# A helical minibinder against a fungal EthD domain

The starting design was a 94-residue minibinder that lay against an EthD domain-containing protein from Hypocreomycetidae.

Starting design: SDEDEEDLIISLFATQWEIRGGLPFIKDPEELLEFIERKKKELQELLEEVVAEKPKGEKGKERKEELIEALEELIEMLEEKEEEVEEELEEEDQ

Target: MGTITTTALYPRTEGKKFDIDYYIGRHLPLAEKIWGPLGMKDWSVVAFKDDKAGNKPLYRYKVVSRWTSIDAIKKATTTAEGKAVLDDAVNYTDEVPIVLVGEENWSKSVDLARD

Co-folded model of the target and the binder:
């Protein structure tokens, strides 16, 4: 079984907000404190860019985490402390995320020929 | 089977996040009721699948009951919110 991943996509909806400073500075440290011991190994955040014509992407941010096991995400969603991370959303957004869980079964780092 | 339990856990995680991280923020009453109806259907289907699983031993029975409780809690949360929205709409019709 490949690495279990969780992905949250935050849509770009007119009139809605996402406080990236709170998310990076407060929410993710909370997630590390609570979900880390449960099995969240890492996280990454992608801020989607506008194109050259100024068209805006459908999503503001993508947040990906890798987990040690399915049991880890079970604990994150069934324990009171694990659910508390999800309840913090009121402090950084008023947008409903799209949440996906997956398996990273194919990956490779491509080594560049020069430094 | 173990793979079926894993699929149920995955589905619960995603649905739990969407509800807890999203339910408080849907302002339009029609959109909110549609979201609630869609999520209740998803949760009811998951609950049926969990109930149908054959637990393995006492620990399997405990895991099954834990999943059922989590699903029922979410359904109840959605039903309470649905009642609140319906009351709000009734007041606007005055």
């Amino acid at each position: 079984m490949g690495t279990i991943t969780t992905t949250a996509l935050y849509p770009r909806t007119e009139g809605k907000k996402f406080d990236i400073d709170y998310y990076i500075g407060r929410h993710l440290p909370l997630a590390e404190k609570i979900w880390g011991p449960l099995g969240m190994k890492d996280w990454s955040v992608v801020a989607f860019k506008d194109d050259k014509a100024g068209n805006k992407p459908l999503y503001r941010y993508k947040v990906v985490s890798r987990w040690t096991s399915i049991d880890a995400i079970k604990k994150a969603t069934t324990t009171a402390e694990g659910k508390a991370v999800l309840d913090d959303a009121v402090n950084y957004t008023d947008e409903v995320p799209i949440v996906l869980v997956g398996e990273e079964n194919w990956s490779k780092s491509v080594d560049l020929a020069r430094d | 089977s173990d793979e079926d339990e894993e699929d149920l856990i995955i589905s619960l995680f995603a649905t739990q996040w969407e509800i807890r991280g999203g339910l408080p923020f849907i302002k339009d009453p029609e959109e909110l009721l549609e979201f609630i109806e869609r999520k209740k259907k998803e949760l009811q289907e998951l609950l049926e699948e969990v109930v149908a699983e054959k637990p393995k031993g006492e620990k399997g029975k405990e895991r099954k009951e834990e999943l059922i409780e989590a699903l029922e809690e979410l359904i109840e949360m959605l039903e309470e919110k649905e009642e609140e929205v319906e009351e709000e709409l009734e007041e606007e019709d005055q």

All structures and binding outcomes described here were computed, and none was measured.

The binder's first helix formed most of the interface. Its I9, I10, F13 and W17 covered a hydrophobic surface that included target I70, I73, L86 and V99. Binder R20 formed a salt bridge with target D87, and E73, on the binder's third helix, formed another with target K83. Below, residues belong to the binder unless marked as the target's.

## W17L and E18Y

This mutant scored far below the starting design. W17 had packed against target A8, W35, L86 and V99, while E18 had hydrogen-bonded to the backbone of target V99. No reliable pose emerged. Leucine may have underfilled the tryptophan's site, but the two mutations could not be judged separately.

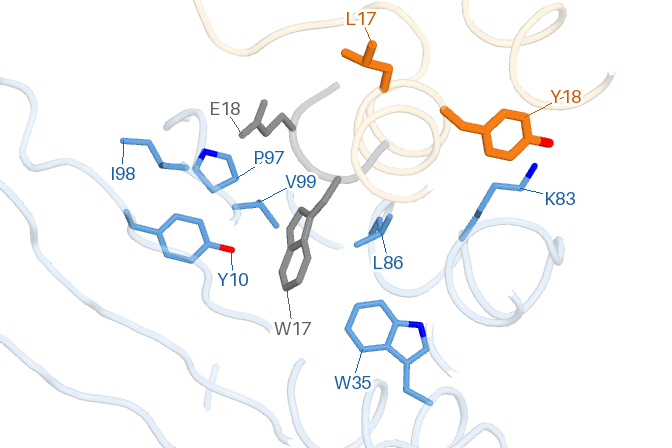
W17L and E18Y, laid onto the earlier pose near target W35, L86 and V99, with old side chains gray, new ones orange and target residues blue. The close-ups each come from a single predicted structure, whose polar contacts are dashed; the description keeps to bonds found in a majority of the models.

## A14I and E66D

The predicted effect was strongly positive, and the mutant became the current lead. I14 touched target V99, as alanine had. On the third helix, E66 had only grazed target K74 and T78, whereas the shorter aspartate packed against both and formed a salt bridge with the lysine. K59 and R63 also gained salt bridges to target D71, although W17 lost target A8 and W35. Better charge pairing plausibly helped, as might the added hydrophobic bulk at position 14.

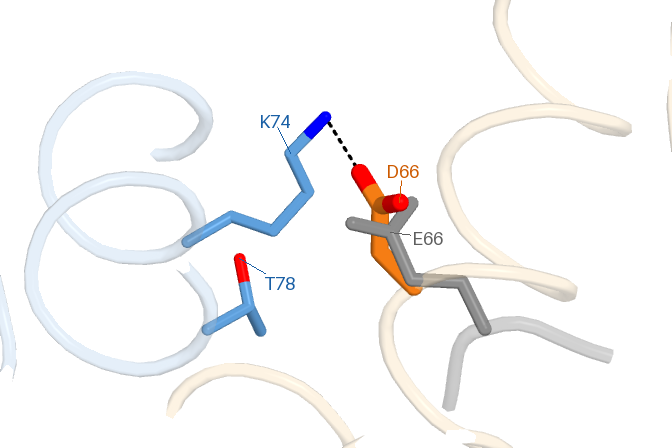
E66D beside target K74 and T78.

## I9Y and D66L

These mutations were predicted to impair binding severely. I9 had contacted target I70, I73 and K74, but tyrosine kept only the lysine. L66 retained target T78 but, being uncharged, gave up the salt bridge to target K74. Either loss could have been costly.

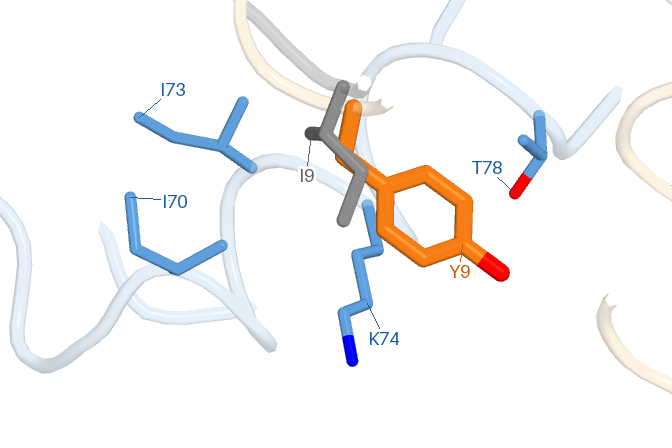
I9Y near target I70, I73 and K74.

## R20L and D66Y

A much weaker binder than the current lead was expected from this pair. R20 had paired with target D87, and D66 with target K74. The mutant could not be placed with confidence, perhaps because neither replacement carried the charge those salt bridges required.

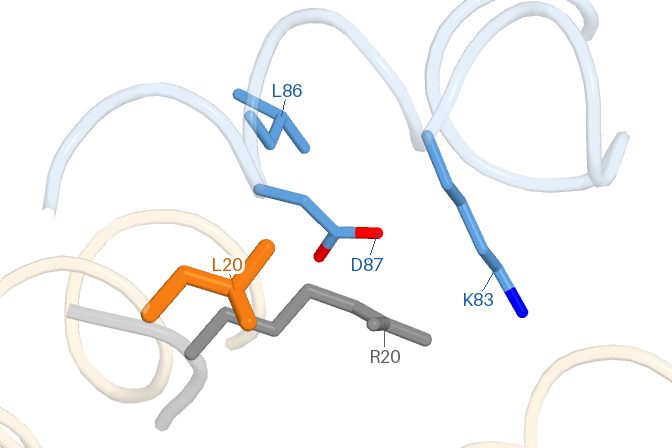
R20L with target K83, L86 and D87.

## I9L and F13W

The mutant scored below the current lead. L9 lost isoleucine's contact with target I73. The larger W13 reached target W67 and V101 but no longer touched target V99. New contacts did not ensure a better design, suggesting that shape mattered more here than bulk.

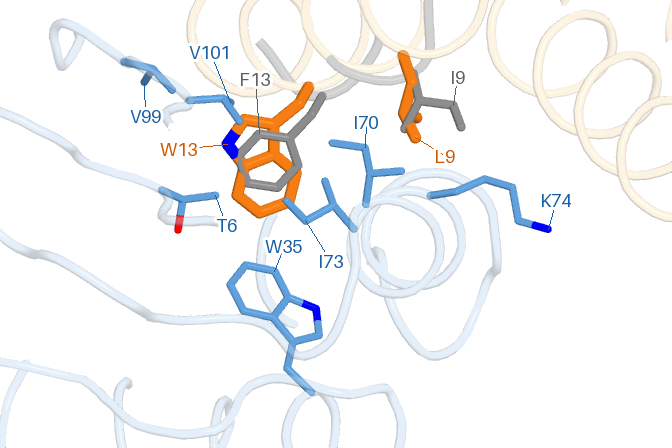
F13W and I9L among target W35, I70, I73 and V101.

## W17M and R63I

The predicted effect was strongly negative. M17 kept target L86 and V99 but lost target P97. I63 still lay against target K74, without arginine's salt bridge to target D71. A flexible chain probably replaced the broad indole ring poorly, though the missing charge may also have mattered.

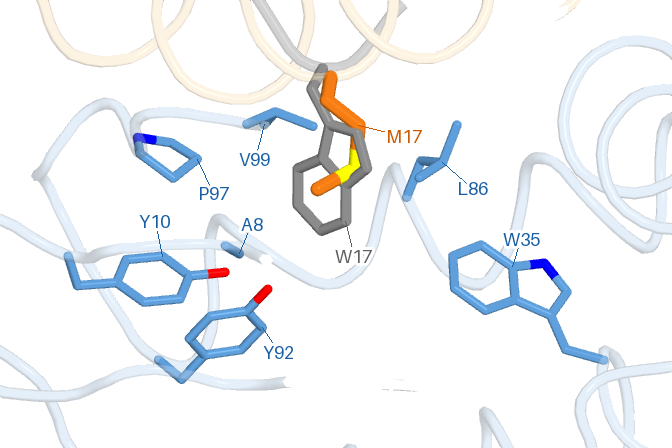
W17M near target L86, P97 and V99.

## I14Y and E73Y

This pair scored far below the current lead. I14 had rested on target V99, and E73 had paired with target K83. With no dependable pose for the mutant, crowding at position 14 and the loss of charge at 73 remained only possible explanations.

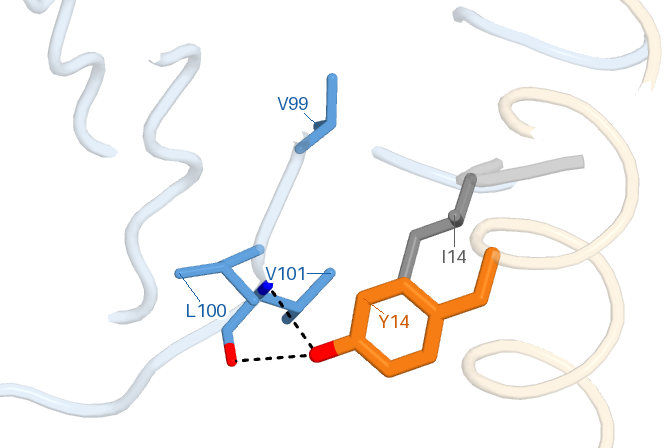
I14Y beside target V99, L100 and V101.

## F25G and V85A

These mutations were predicted to improve binding, and both were carried forward. F25 had covered target V90, T93, D94 and E95, while glycine merely brushed target D94. Binder position 85 made no lasting target contact before or after. Elsewhere, F13 gained target W67 and Q16 gained packing against target T77 and K83, while W17 lost target P97. Removing a ring from a largely polar patch may have let the first helix settle differently, but the local contacts did not explain the gain.

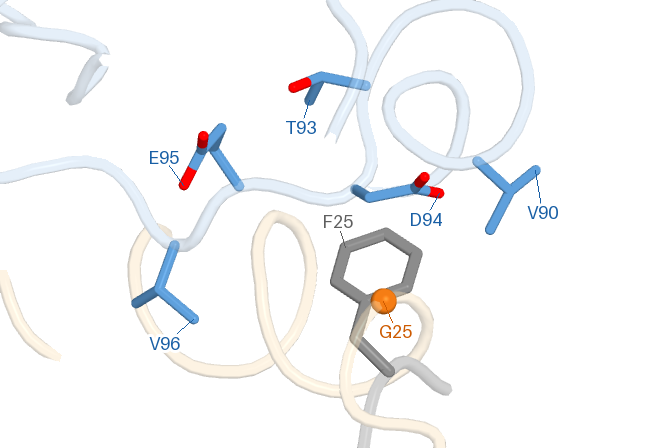
F25G near target V90, T93, D94 and E95.

## E6L and K59R

This mutant was expected to be a far weaker binder than the current lead. L6 touched target I70 just as glutamate had. R59 preserved lysine's positive charge, yet lost its salt bridge to target D71 and found no steady partner. Matching charge alone apparently did not secure that pairing.

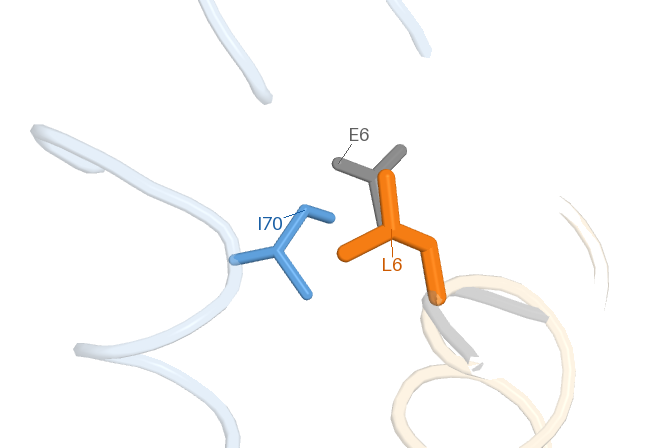
E6L next to target I70.

## L8A and P24H

The mutant scored above the current lead and replaced it. Neither leucine nor alanine at position 8 engaged the target steadily. H24 kept proline's contact with target V90 and added a hydrogen bond to target D94, something proline cannot donate. E62 also gained a salt bridge to target K74. The new polar contacts offered a plausible reason, although P24H was never tested alone.

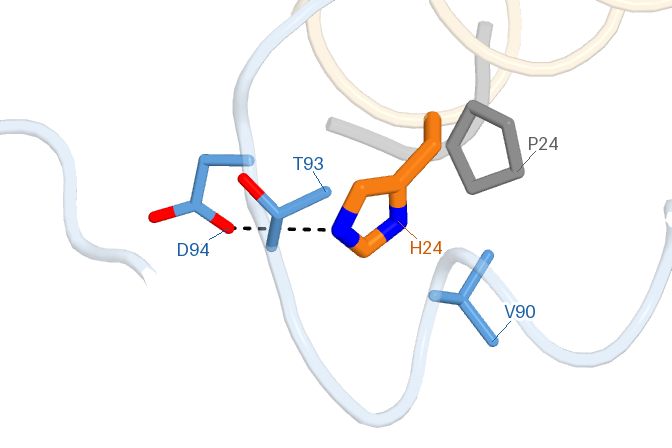
P24H with target V90, T93 and D94.

## W17F and A70H

The predicted effect was negative. F17 held target W35, L86 and V99 but lost target P97, which tryptophan touched in the current lead. H70 met target T78, as alanine had. I9, L12 and F13 each lost a contact too, so the smaller ring or the bulkier histidine may have shifted the packing.

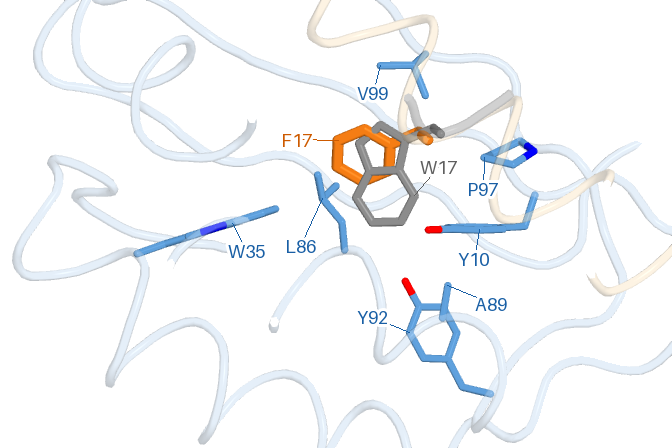
W17F among target W35, L86, P97 and V99.

## I10V and L12I

This pair was predicted to impair binding. V10, a carbon smaller than isoleucine, kept target V101 but lost target I70. I12 scarcely reached target T77, against which leucine had packed. Side-chain length and branching seemed to matter even when hydrophobic character was preserved.

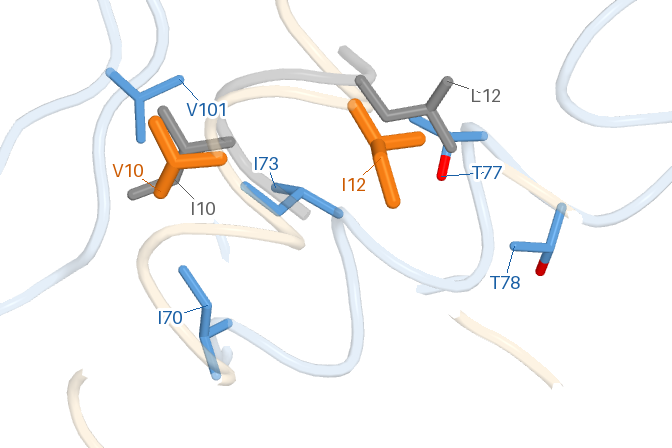
I10V and L12I near target I70, T77 and V101.

## F13Q and H24R

The mutant scored far below the current lead. F13 had nestled among target T6, W35, I73, T77 and V99, and H24 had hydrogen-bonded to target D94. The new binding geometry was uncertain. A polar amide probably suited that largely nonpolar site badly, though arginine may have contributed.

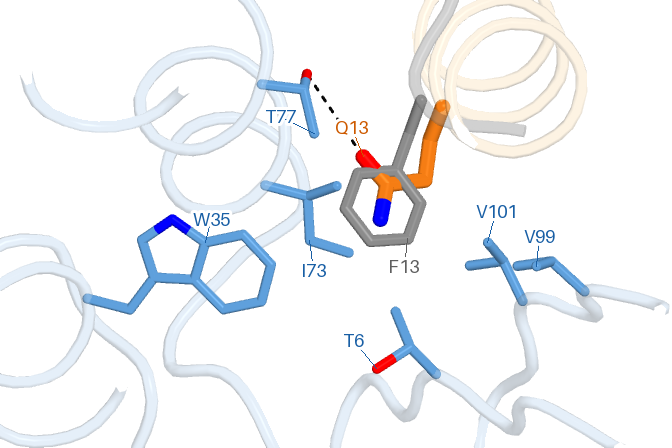
F13Q among target W35, I73, T77 and V99.

## E6K and E73D

The predicted effect was about neutral, and the current lead was retained. K6 touched target I70 despite the charge reversal. The shorter D73 lost the salt bridge to target K83, suggesting that this pairing was dispensable, unless the two mutations offset each other.

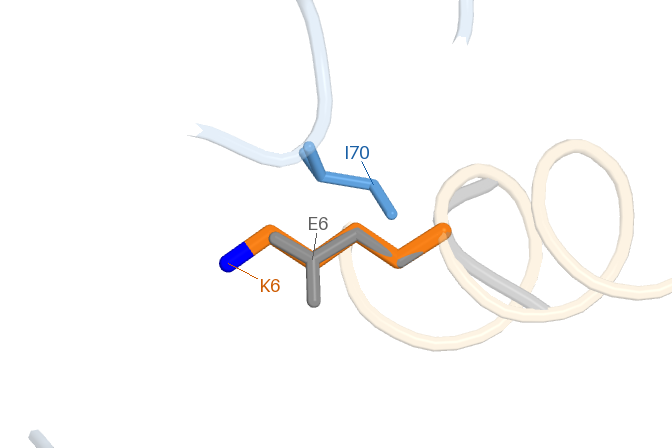
E6K beside target I70.

## H24N and D66G

These mutations were expected to give a much weaker binder. N24 stayed against target V90 without the hydrogen bond to target D94. G66 lost target K74 and hardly met target T78. The salt bridges from K59 and E62 disappeared too, consistent with a loosening of the third helix's charged contacts.

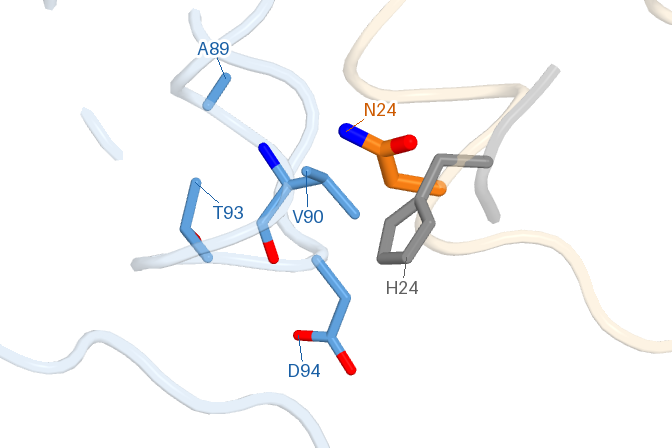
H24N near target V90 and D94.

## F13D and K59Q

The pair was predicted to impair binding greatly. It removed both the ring that had contacted target W35, I73 and V99 and the charge that had paired with target D71. No trustworthy pose resulted. Burying a carboxylate is generally costly, which made D13 a likely contributor.

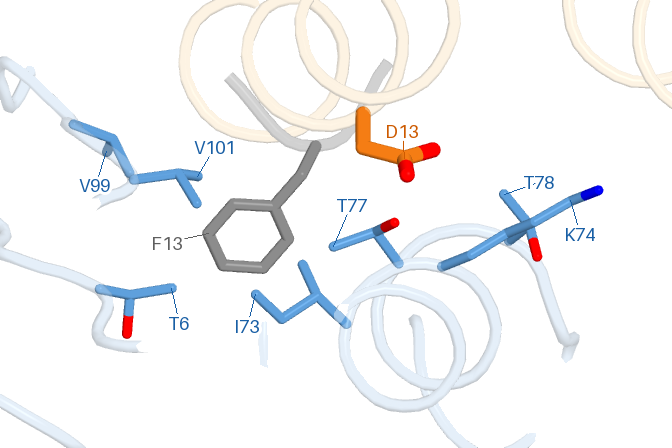
F13D with target T6, I73, T77 and V99.

## Q16D and G21P

This mutant scored below the current lead. D16 kept a hydrogen bond to target T77 and contact with target L86, but lost glutamine's bond to the backbone of target T77. G21 had skimmed target V96, and P21 made only glancing contacts around that loop. Aspartate's shorter reach or proline's strain on the helix could have been responsible.

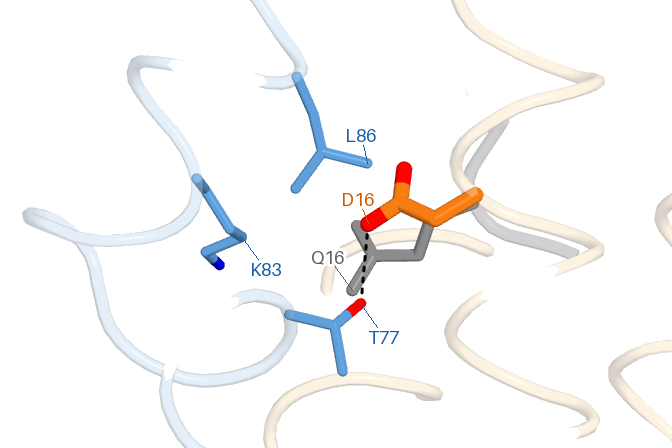
Q16D beside target T77, K83 and L86.

## The final design

The best design was the one produced by L8A and P24H, which also carried A14I, E66D, F25G and V85A. It scored far above the starting design, and its interface was predicted with confidence.

Final design: SDEDEEDAIISLFITQWEIRGGLHGIKDPEELLEFIERKKKELQELLEEVVAEKPKGEKGKERKEDLIEALEELIEMLEEKEEEAEEELEEEDQ

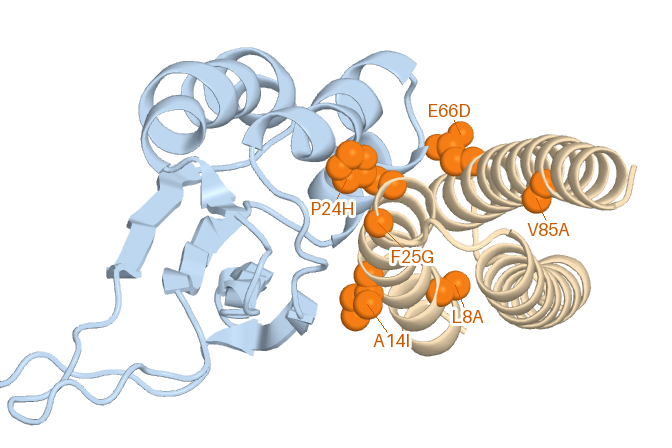
The final complex, with the target pale blue, the binder pale orange and side chains that differ from the start as orange spheres.

## What this target wants from a binder

Because mutations came in pairs, preferences at single positions were inferred. The predictions favored a closely fitted hydrophobic face on the first helix, with F13 and W17 as aromatic anchors, supported by I9, I10, L12 and I14.

Around that face, they favored polar side chains able to reach their partners: Q16 for target T77, R20 for target D87 and H24 for target D94, with no need for a ring at position 25. On the third helix, they favored basic K59 and R63 opposite target D71, and acidic E62 and D66 opposite target K74. The salt bridge from E73 appeared less important.

The changes to avoid, on these predictions, were polar or larger residues at 13, smaller ones at 17, tyrosine at 9 or 14, and loss of the salt bridges to target D71, K74 and D87.